# Antibody Fv design against an Lrp/AsnC family regulator

The target is an Lrp/AsnC family transcriptional regulator from a Desulfobacteraceae bacterium, possibly just one domain of it.

Target sequence: MKEPQNLEEIDRKILDIISHYGNLEFMELWDEIGEDDTLKEHIMTKEEALRRFEFLEAQGFVKSVTDDEGITLWALKK

Starting Fv: VH: QVQLQQSGAELVRPGTSVKVSCKASGYTLIYSPDEWIKQRPGQGLEWIGVINIHNSIINYNEKFRVKATLTADKSSSTAYMQLSSLTSDDSAVYFCARLYFFYWGQGTLVTVSA VL: DIVMTQAAPSVPVTPGESVSISCRSSKSVQNSNGKNFLFWFLQRPGQSPQVLIYRASRRDSGVPDRFSGSGSGTAFTLRISRVEAEDVGVYYCMQSLKRPYTFGSGTRLEIK

Modelled complex:
């Protein structure tokens, strides 16, 4: 029996950023993570941030889409 | 730690082709585009193009559109660049880069010699 | 294509002193949100390029604060204070606003 995955406070804050700004590329989201007092102390590397985005996508909270120029944007998934 | 491992040095003859690989290890960066950069000896850097490993969308610098072919294997997090119809102008170190240029492979020396 | 110009091919410096390296772009590298898509890389001898500065002025993790980036629009400066022997190498600027991404020709830092 698998235990359910619970969102951590940092994951909820990431979702709040994505919700507020809409479709953003990773480096724009990284800039916003670095401005959040809580996230900047908990997410120290770009790899960790991407890992969190991949986790949230796997759980169905976000999606990554690629625009016509090949730029990957992150957005909430309803 | 994330590391980008490129395939080894190549010594090849004019008119042939070569394929360089770039594999990410330590963490899979599927959503991070793979960029390719050329550096001729004692020269600056030229952007060749980019492949999105997740969906294989590619953008080339027009200068390299005929010379280079980018491909990827999503399951192994490996990107490839094939250089065709090799000439001495193609002798260079070729780098891959990921995570928006924050991680670089060690470079692959290609020497085209008669 | 956006042309990136580094007018100085080399800059000599005495250890412990400061140096500035200039980079100009033929067009603005600023996006609609006011962010400058400008990197500074250092390539030490025999090594791959490494990011020092991104977004024109932000240091990458682990980069000493004696490295700083500034500039706006089409003119950018990398300043290195208290230069050390390990700072030897070639410094490149690169714009990532518009493909094809383009590099400056590089500026070699030389210790006297």

The site spans helical residues from Y21 to E57 and a stretch of strands and loop from S64 to W74. It mixes acidic side chains, including E28, D31, E35 and E57, with hydrophobic ones such as F26, M27 and L50.

Numbering is sequential along each chain and follows no antibody scheme. Every structure and binding outcome here is computed, not measured. Each step applies its substitutions to the parent, the best design so far.

## Step 1: light-chain N33R + F37A

The light-chain N33R + F37A variant, modelled with the target, is seemingly a stronger binder than the starting Fv. In CDR-L1, N33 only grazes target E28, and the arginine grazes L24 as well. Alanine gives up the faint contact of F37 with target E25, while light-chain K35 switches its salt bridge from target D31 to E35. Extra positive charge may suit this acidic patch, though the contacts offer no clear explanation. Both substitutions carry forward.

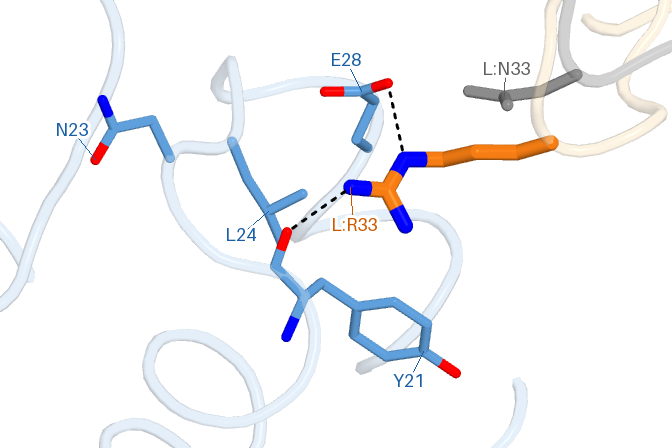
Light-chain N33R near target Y21, N23, L24 and E28, with the old side chain gray, the new one orange and target residues blue. These views use one predicted model apiece and draw its polar contacts as dashes; only those that persist from model to model count as bonds in the text.

## Step 2: heavy-chain Y27L + N59D + Y100L

Heavy-chain Y27L + N59D + Y100L is a probable large impairment. In the parent, Y100 of CDR-H3 rests against target F26 and M27, while Y27 brushes target E47 and R51, and N59 brushes target E69. The variant cannot be placed reliably, so its contacts are unknown. Losing the ring at 100, or putting an acid near E69, could contribute. The parent stays.

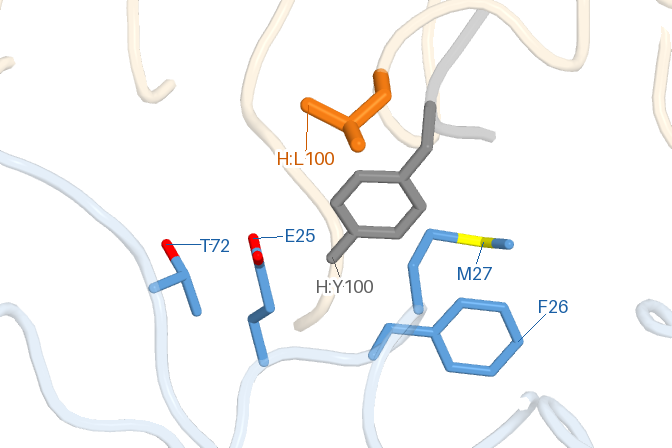
Heavy-chain Y100L with target E25, F26, M27 and T72.

## Step 3: heavy-chain I57Q + light-chain R58Y + D60G

The heavy-chain I57Q + light-chain R58Y + D60G variant looks like a far worse binder than the parent in the prediction. Heavy-chain I57 lies against target T66 and G70. In CDR-L2, R58 forms salt bridges with target D31 and E35, and D60 with target K46. Again no trustworthy pose emerges, plausibly because two complementary charges vanish together. The variant is dropped.

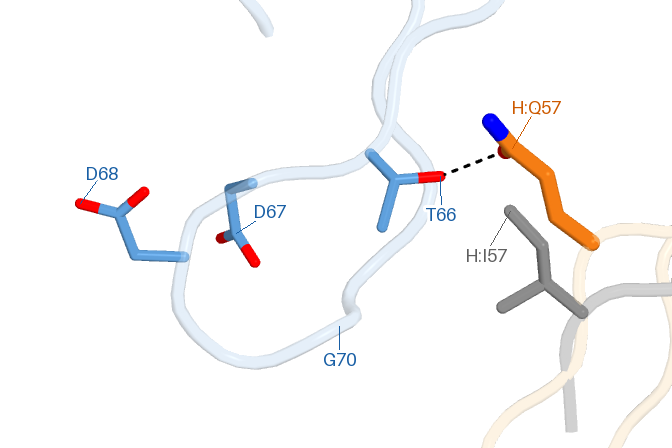
Heavy-chain I57Q with target T66, D67, D68 and G70.

## Step 4: heavy-chain L29Q + N52H + L99W

Modelled in complex, heavy-chain L29Q + N52H + L99W appears to bind much more weakly. Q29 sits closer against target L50 than leucine does. In CDR-H2, H52 keeps the hydrogen bond to target T72 and adds contacts with G70 and I71. In CDR-H3, W99 adds target L50 to the leucine's F26 and K46. These gains do not explain the outcome, although the larger side chains may fit poorly. The parent is kept.

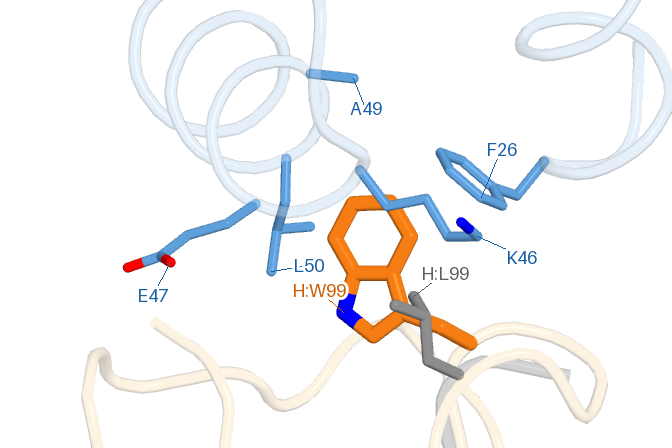
Heavy-chain L99W with target F26, K46, E47, A49 and L50.

## Step 5: heavy-chain P33Q + N55S

Heavy-chain P33Q + N55S is a probable improvement. In CDR-H1, P33 has no lasting target contact, whereas glutamine reaches target I71. Serine at 55 stays against target T66 without the asparagine's hydrogen bond. Elsewhere, heavy-chain N52, L99 and Y100 gain contacts with target G70, L50 and E25 respectively, while heavy-chain Y31 loses E54 and light-chain R58 loses D31. The pair may let the heavy-chain loops settle more snugly. This variant becomes the parent.

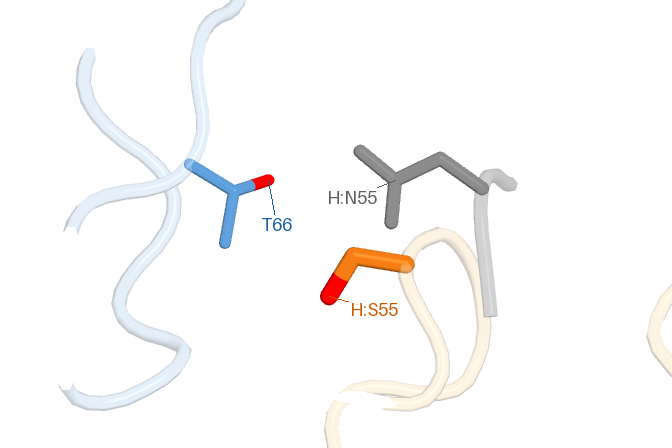
Heavy-chain N55S beside target T66.

## Step 6: heavy-chain Y27G + light-chain R55K

The heavy-chain Y27G + light-chain R55K variant looks like a worse binder than the parent in the model. Glycine gives up the contact of Y27 with target R51. In CDR-L2, lysine keeps the salt bridge to target D31 but no longer lies against M27, as arginine does. Lost packing at either position could account for the drop. Neither substitution is kept.

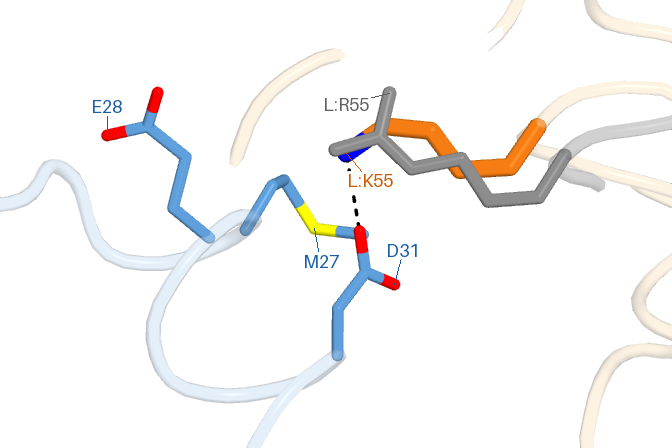
Light-chain R55K with target M27, E28 and D31.

## Step 7: heavy-chain Y100H + light-chain R58N

The modelled heavy-chain Y100H + light-chain R58N variant is seemingly a much weaker binder. Y100 hydrogen-bonds to target E25 and covers F26 and M27, of which histidine retains only M27. Light-chain N58 merely skims target D31, and the arginine's salt bridge to E35 is gone. Both replacements seem too short to do the original jobs, and the parent stands.

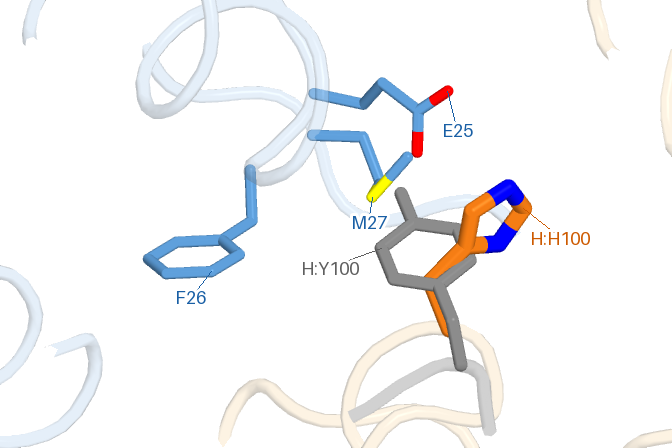
Heavy-chain Y100H with target E25, F26 and M27.

## Step 8: heavy-chain Y31F + Q33N + light-chain K35H

Heavy-chain Y31F + Q33N + light-chain K35H probably impairs binding severely, by prediction. Y31 touches target S64 and T72 and bonds to T72 through its backbone, but F31 holds no stable contact. Heavy-chain N33 trades target I71 for a hydrogen bond to the G70 backbone, and heavy-chain N52 loses G70 and T72. Light-chain H35 leans on target E28 in place of the lysine's salt bridge to E35. The hold on the strands appears to loosen. The variant is discarded.

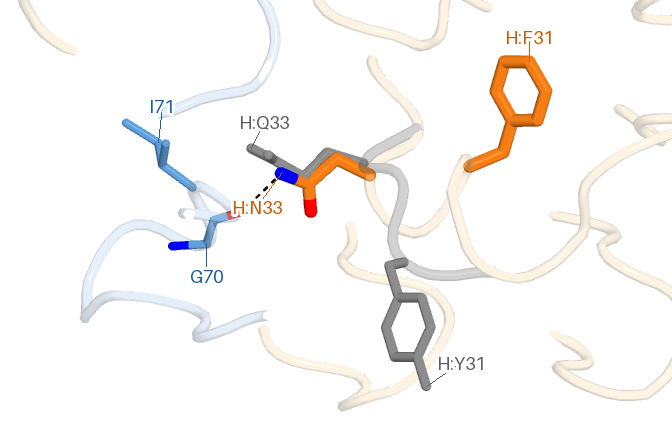
Heavy-chain Y31F + Q33N near target G70 and I71, with the old binder laid onto the new pose.

## Step 9: heavy-chain N52R + Y100F

The heavy-chain N52R + Y100F variant is predicted to be a far worse binder than the parent. N52 hydrogen-bonds to target T72 and the G70 backbone, whereas arginine only grazes T66 and G70. Neighbouring heavy-chain S55 and I57 lose contacts too, suggesting that the long side chain displaces CDR-H2. F100 has no hydroxyl for target E25 and also leaves F26, keeping only M27. The parent is unchanged.

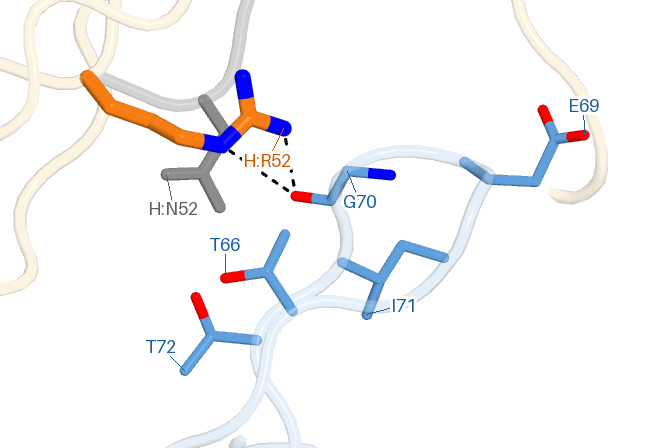
Heavy-chain N52R with target T66, E69, G70, I71 and T72.

## Step 10: heavy-chain S55Q + L99G

In the modelled complex, heavy-chain S55Q + L99G seems to bind far more weakly. Glutamine makes scant contact with target T66, where serine sits closely. L99 nestles against target F26, K46 and L50, and glycine loses all of them, probably leaving a hydrophobic gap. Heavy-chain I30 and Y31 pick up L50, but the bond from heavy-chain Y100 to target E25 disappears. Neither substitution carries forward.

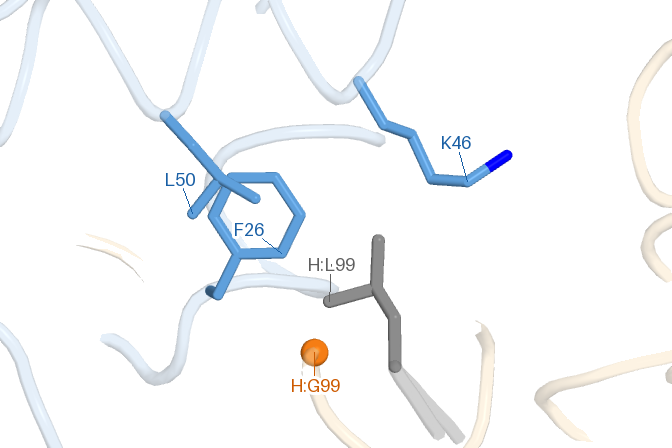
Heavy-chain L99G with target F26, K46 and L50.

## Step 11: heavy-chain S55Q + Y100V

Heavy-chain S55Q + Y100V is a probable large loss in predicted binding. Q55 again loosens the contact with target T66, only brushing it and S64. Valine at 100, like histidine and phenylalanine, keeps target M27 but loses E25 and F26. This recurring pattern suggests that tyrosine's ring and hydroxyl work together. The parent remains.

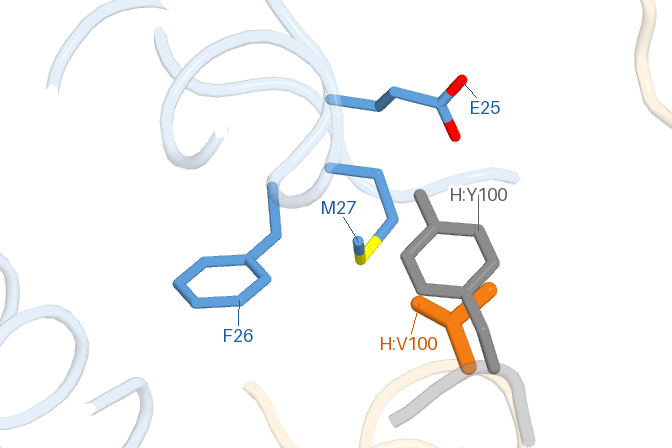
Heavy-chain Y100V with target E25, F26 and M27.

## Step 12: heavy-chain Y27F + Y31I + F102A

The heavy-chain Y27F + Y31I + F102A variant is computed to bind far worse than the parent. The ring at 27 moves from target R51 to L50. I31, like F31 earlier, loses target S64 and T72. In CDR-H3, alanine at 102 keeps target K46 but lets go of M27. Thinner coverage of both the strands and M27 is a plausible cause. The variant is set aside.

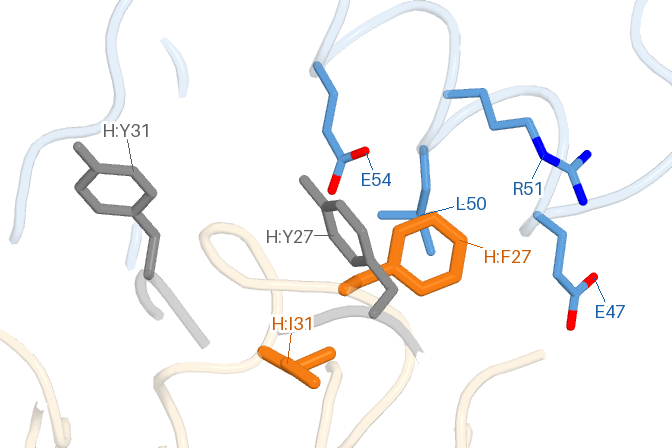
Heavy-chain Y27F + Y31I near target E47, L50, R51 and E54, with the old binder laid onto the new pose.

## Step 13: heavy-chain N52D + light-chain Y54F + R58K

As modelled, heavy-chain N52D + light-chain Y54F + R58K is seemingly a much weaker binder. Heavy-chain D52 loses target G70 and T72, perhaps because aspartate cannot donate a hydrogen bond to a backbone carbonyl. In the light-chain framework, F54 still covers target M27 and W30 but lacks the tyrosine's hydrogen bond to W30. Light-chain K58 drops the salt bridge to target E35 and only skims D31. Each conservative substitution costs a polar contact, and the parent stays.

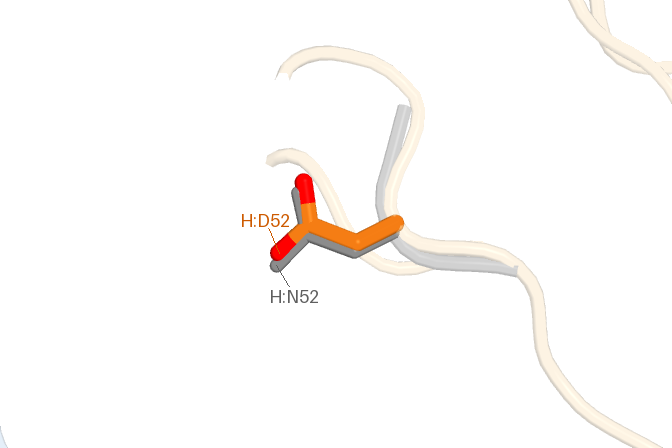
Heavy-chain N52D, with the old binder laid onto the new pose and no target residue close enough to draw.

## Step 14: heavy-chain S55N + light-chain R33K

Heavy-chain S55N + light-chain R33K is a probable impairment. Restoring heavy-chain N55 restores its hydrogen bond to target T66, though heavy-chain N52 no longer lies against G70. Light-chain R33 touches target Y21 and E28 and pairs with E32, whereas lysine pairs with E28 and leaves Y21. Arginine's broader reach may matter, but the two effects cannot be separated. The parent is retained.

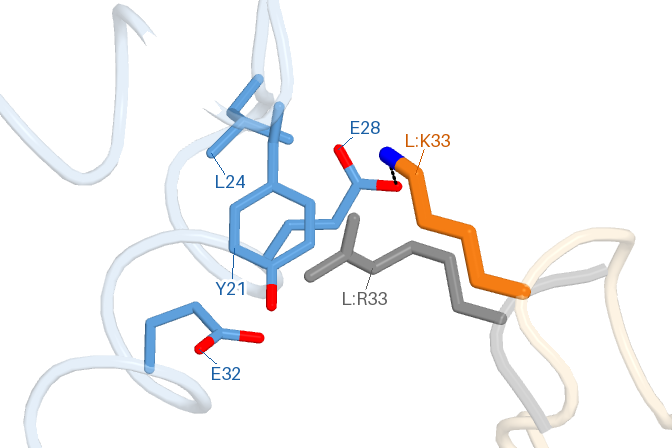
Light-chain R33K with target Y21, L24, E28 and E32.

## Step 15: light-chain K35L + R55I

The light-chain K35L + R55I variant looks like a far worse binder than the parent in the prediction. L35 rests on target E28, and I55 on M27 and D31, but the original salt bridges to E35 and D31 are both lost. Heavy-chain F102 also leaves target M27. Hydrophobic contact appears a poor replacement for charge pairing on this acidic helix. The variant is dropped.

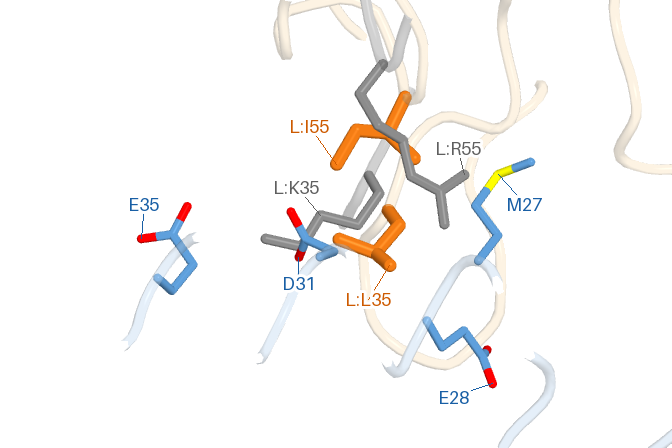
Light-chain R55I + K35L with target M27, E28, D31 and E35.

## Step 16: heavy-chain H54K + light-chain Q30L + S96D

The heavy-chain H54K + light-chain Q30L + S96D variant, modelled with the target, is seemingly a stronger binder. In CDR-H2, H54 has no lasting contact, whereas lysine forms a salt bridge with target E57 and a hydrogen bond with S64. Light-chain positions 30 and 96 make no stable target contact before or after, and light-chain R33 shifts its salt bridge from target E32 to E28. The lysine is the likeliest contributor, though it is not tested alone. All three substitutions carry forward.

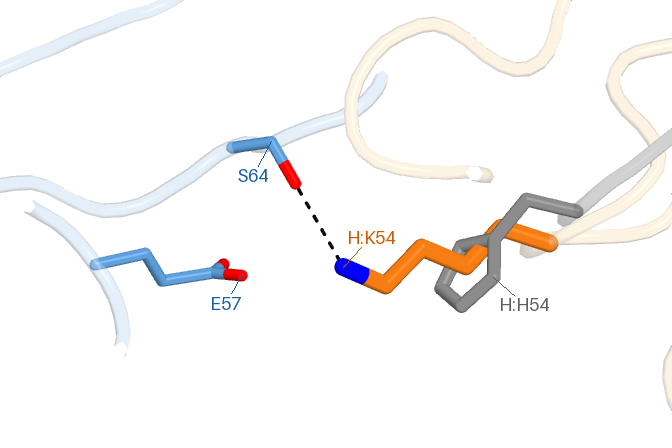
Heavy-chain H54K with target E57 and S64.

## Final design

The step 16 variant is the best overall, with a confidently modelled interface and far better predicted binding than the start. It carries heavy-chain P33Q + H54K + N55S and light-chain Q30L + N33R + F37A + S96D.

Final Fv: VH: QVQLQQSGAELVRPGTSVKVSCKASGYTLIYSQDEWIKQRPGQGLEWIGVINIKSSIINYNEKFRVKATLTADKSSSTAYMQLSSLTSDDSAVYFCARLYFFYWGQGTLVTVSA VL: DIVMTQAAPSVPVTPGESVSISCRSSKSVLNSRGKNALFWFLQRPGQSPQVLIYRASRRDSGVPDRFSGSGSGTAFTLRISRVEAEDVGVYYCMQDLKRPYTFGSGTRLEIK

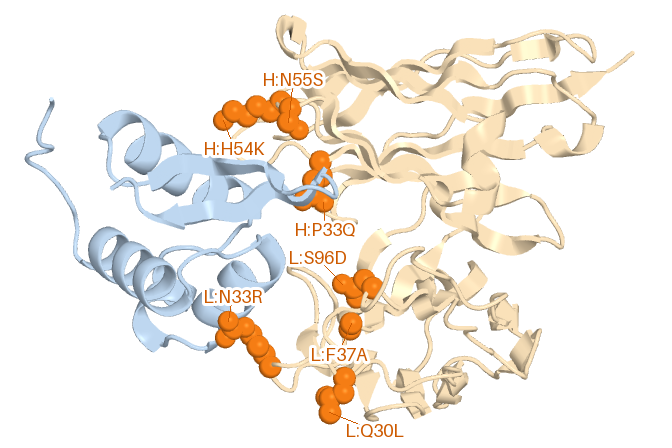
The whole final complex, with the target pale blue, the binder pale orange and side chains that differ from the start as orange spheres.

## What the target wants

Every step combines substitutions, so preferences at single positions are inferences.

On the acidic helix, the predictions favor long, positive side chains: light-chain R33, R55 and K35, facing target E28, D31 and E35. Heavy-chain K54 and light-chain D60 add charge pairs with target E57 and K46. Every variant replacing light-chain R58 fares poorly, although it has no steady contact in the final model.

Around target F26, M27 and L50, they favor a medium-sized hydrophobic residue at heavy-chain 99 and aromatic rings at heavy-chain Y100 and F102. Y100 touches only M27 in the final model, so its earlier bond to E25 may not be essential. Light-chain Y54 covers target M27 and hydrogen-bonds to W30.

Along the strands and their loop, they favor compact, neutral polar residues, with heavy-chain N52 and S55 bonding around target T66, G70 and T72. Heavy-chain Q33 reaches target I71, and heavy-chain I30 and Y31 cover W74.

The predictions disfavor removing the light-chain positive charges, replacing the interface tyrosines even with phenylalanine, adding bulk or charge at heavy-chain 52, and putting glycine or tryptophan at heavy-chain 99.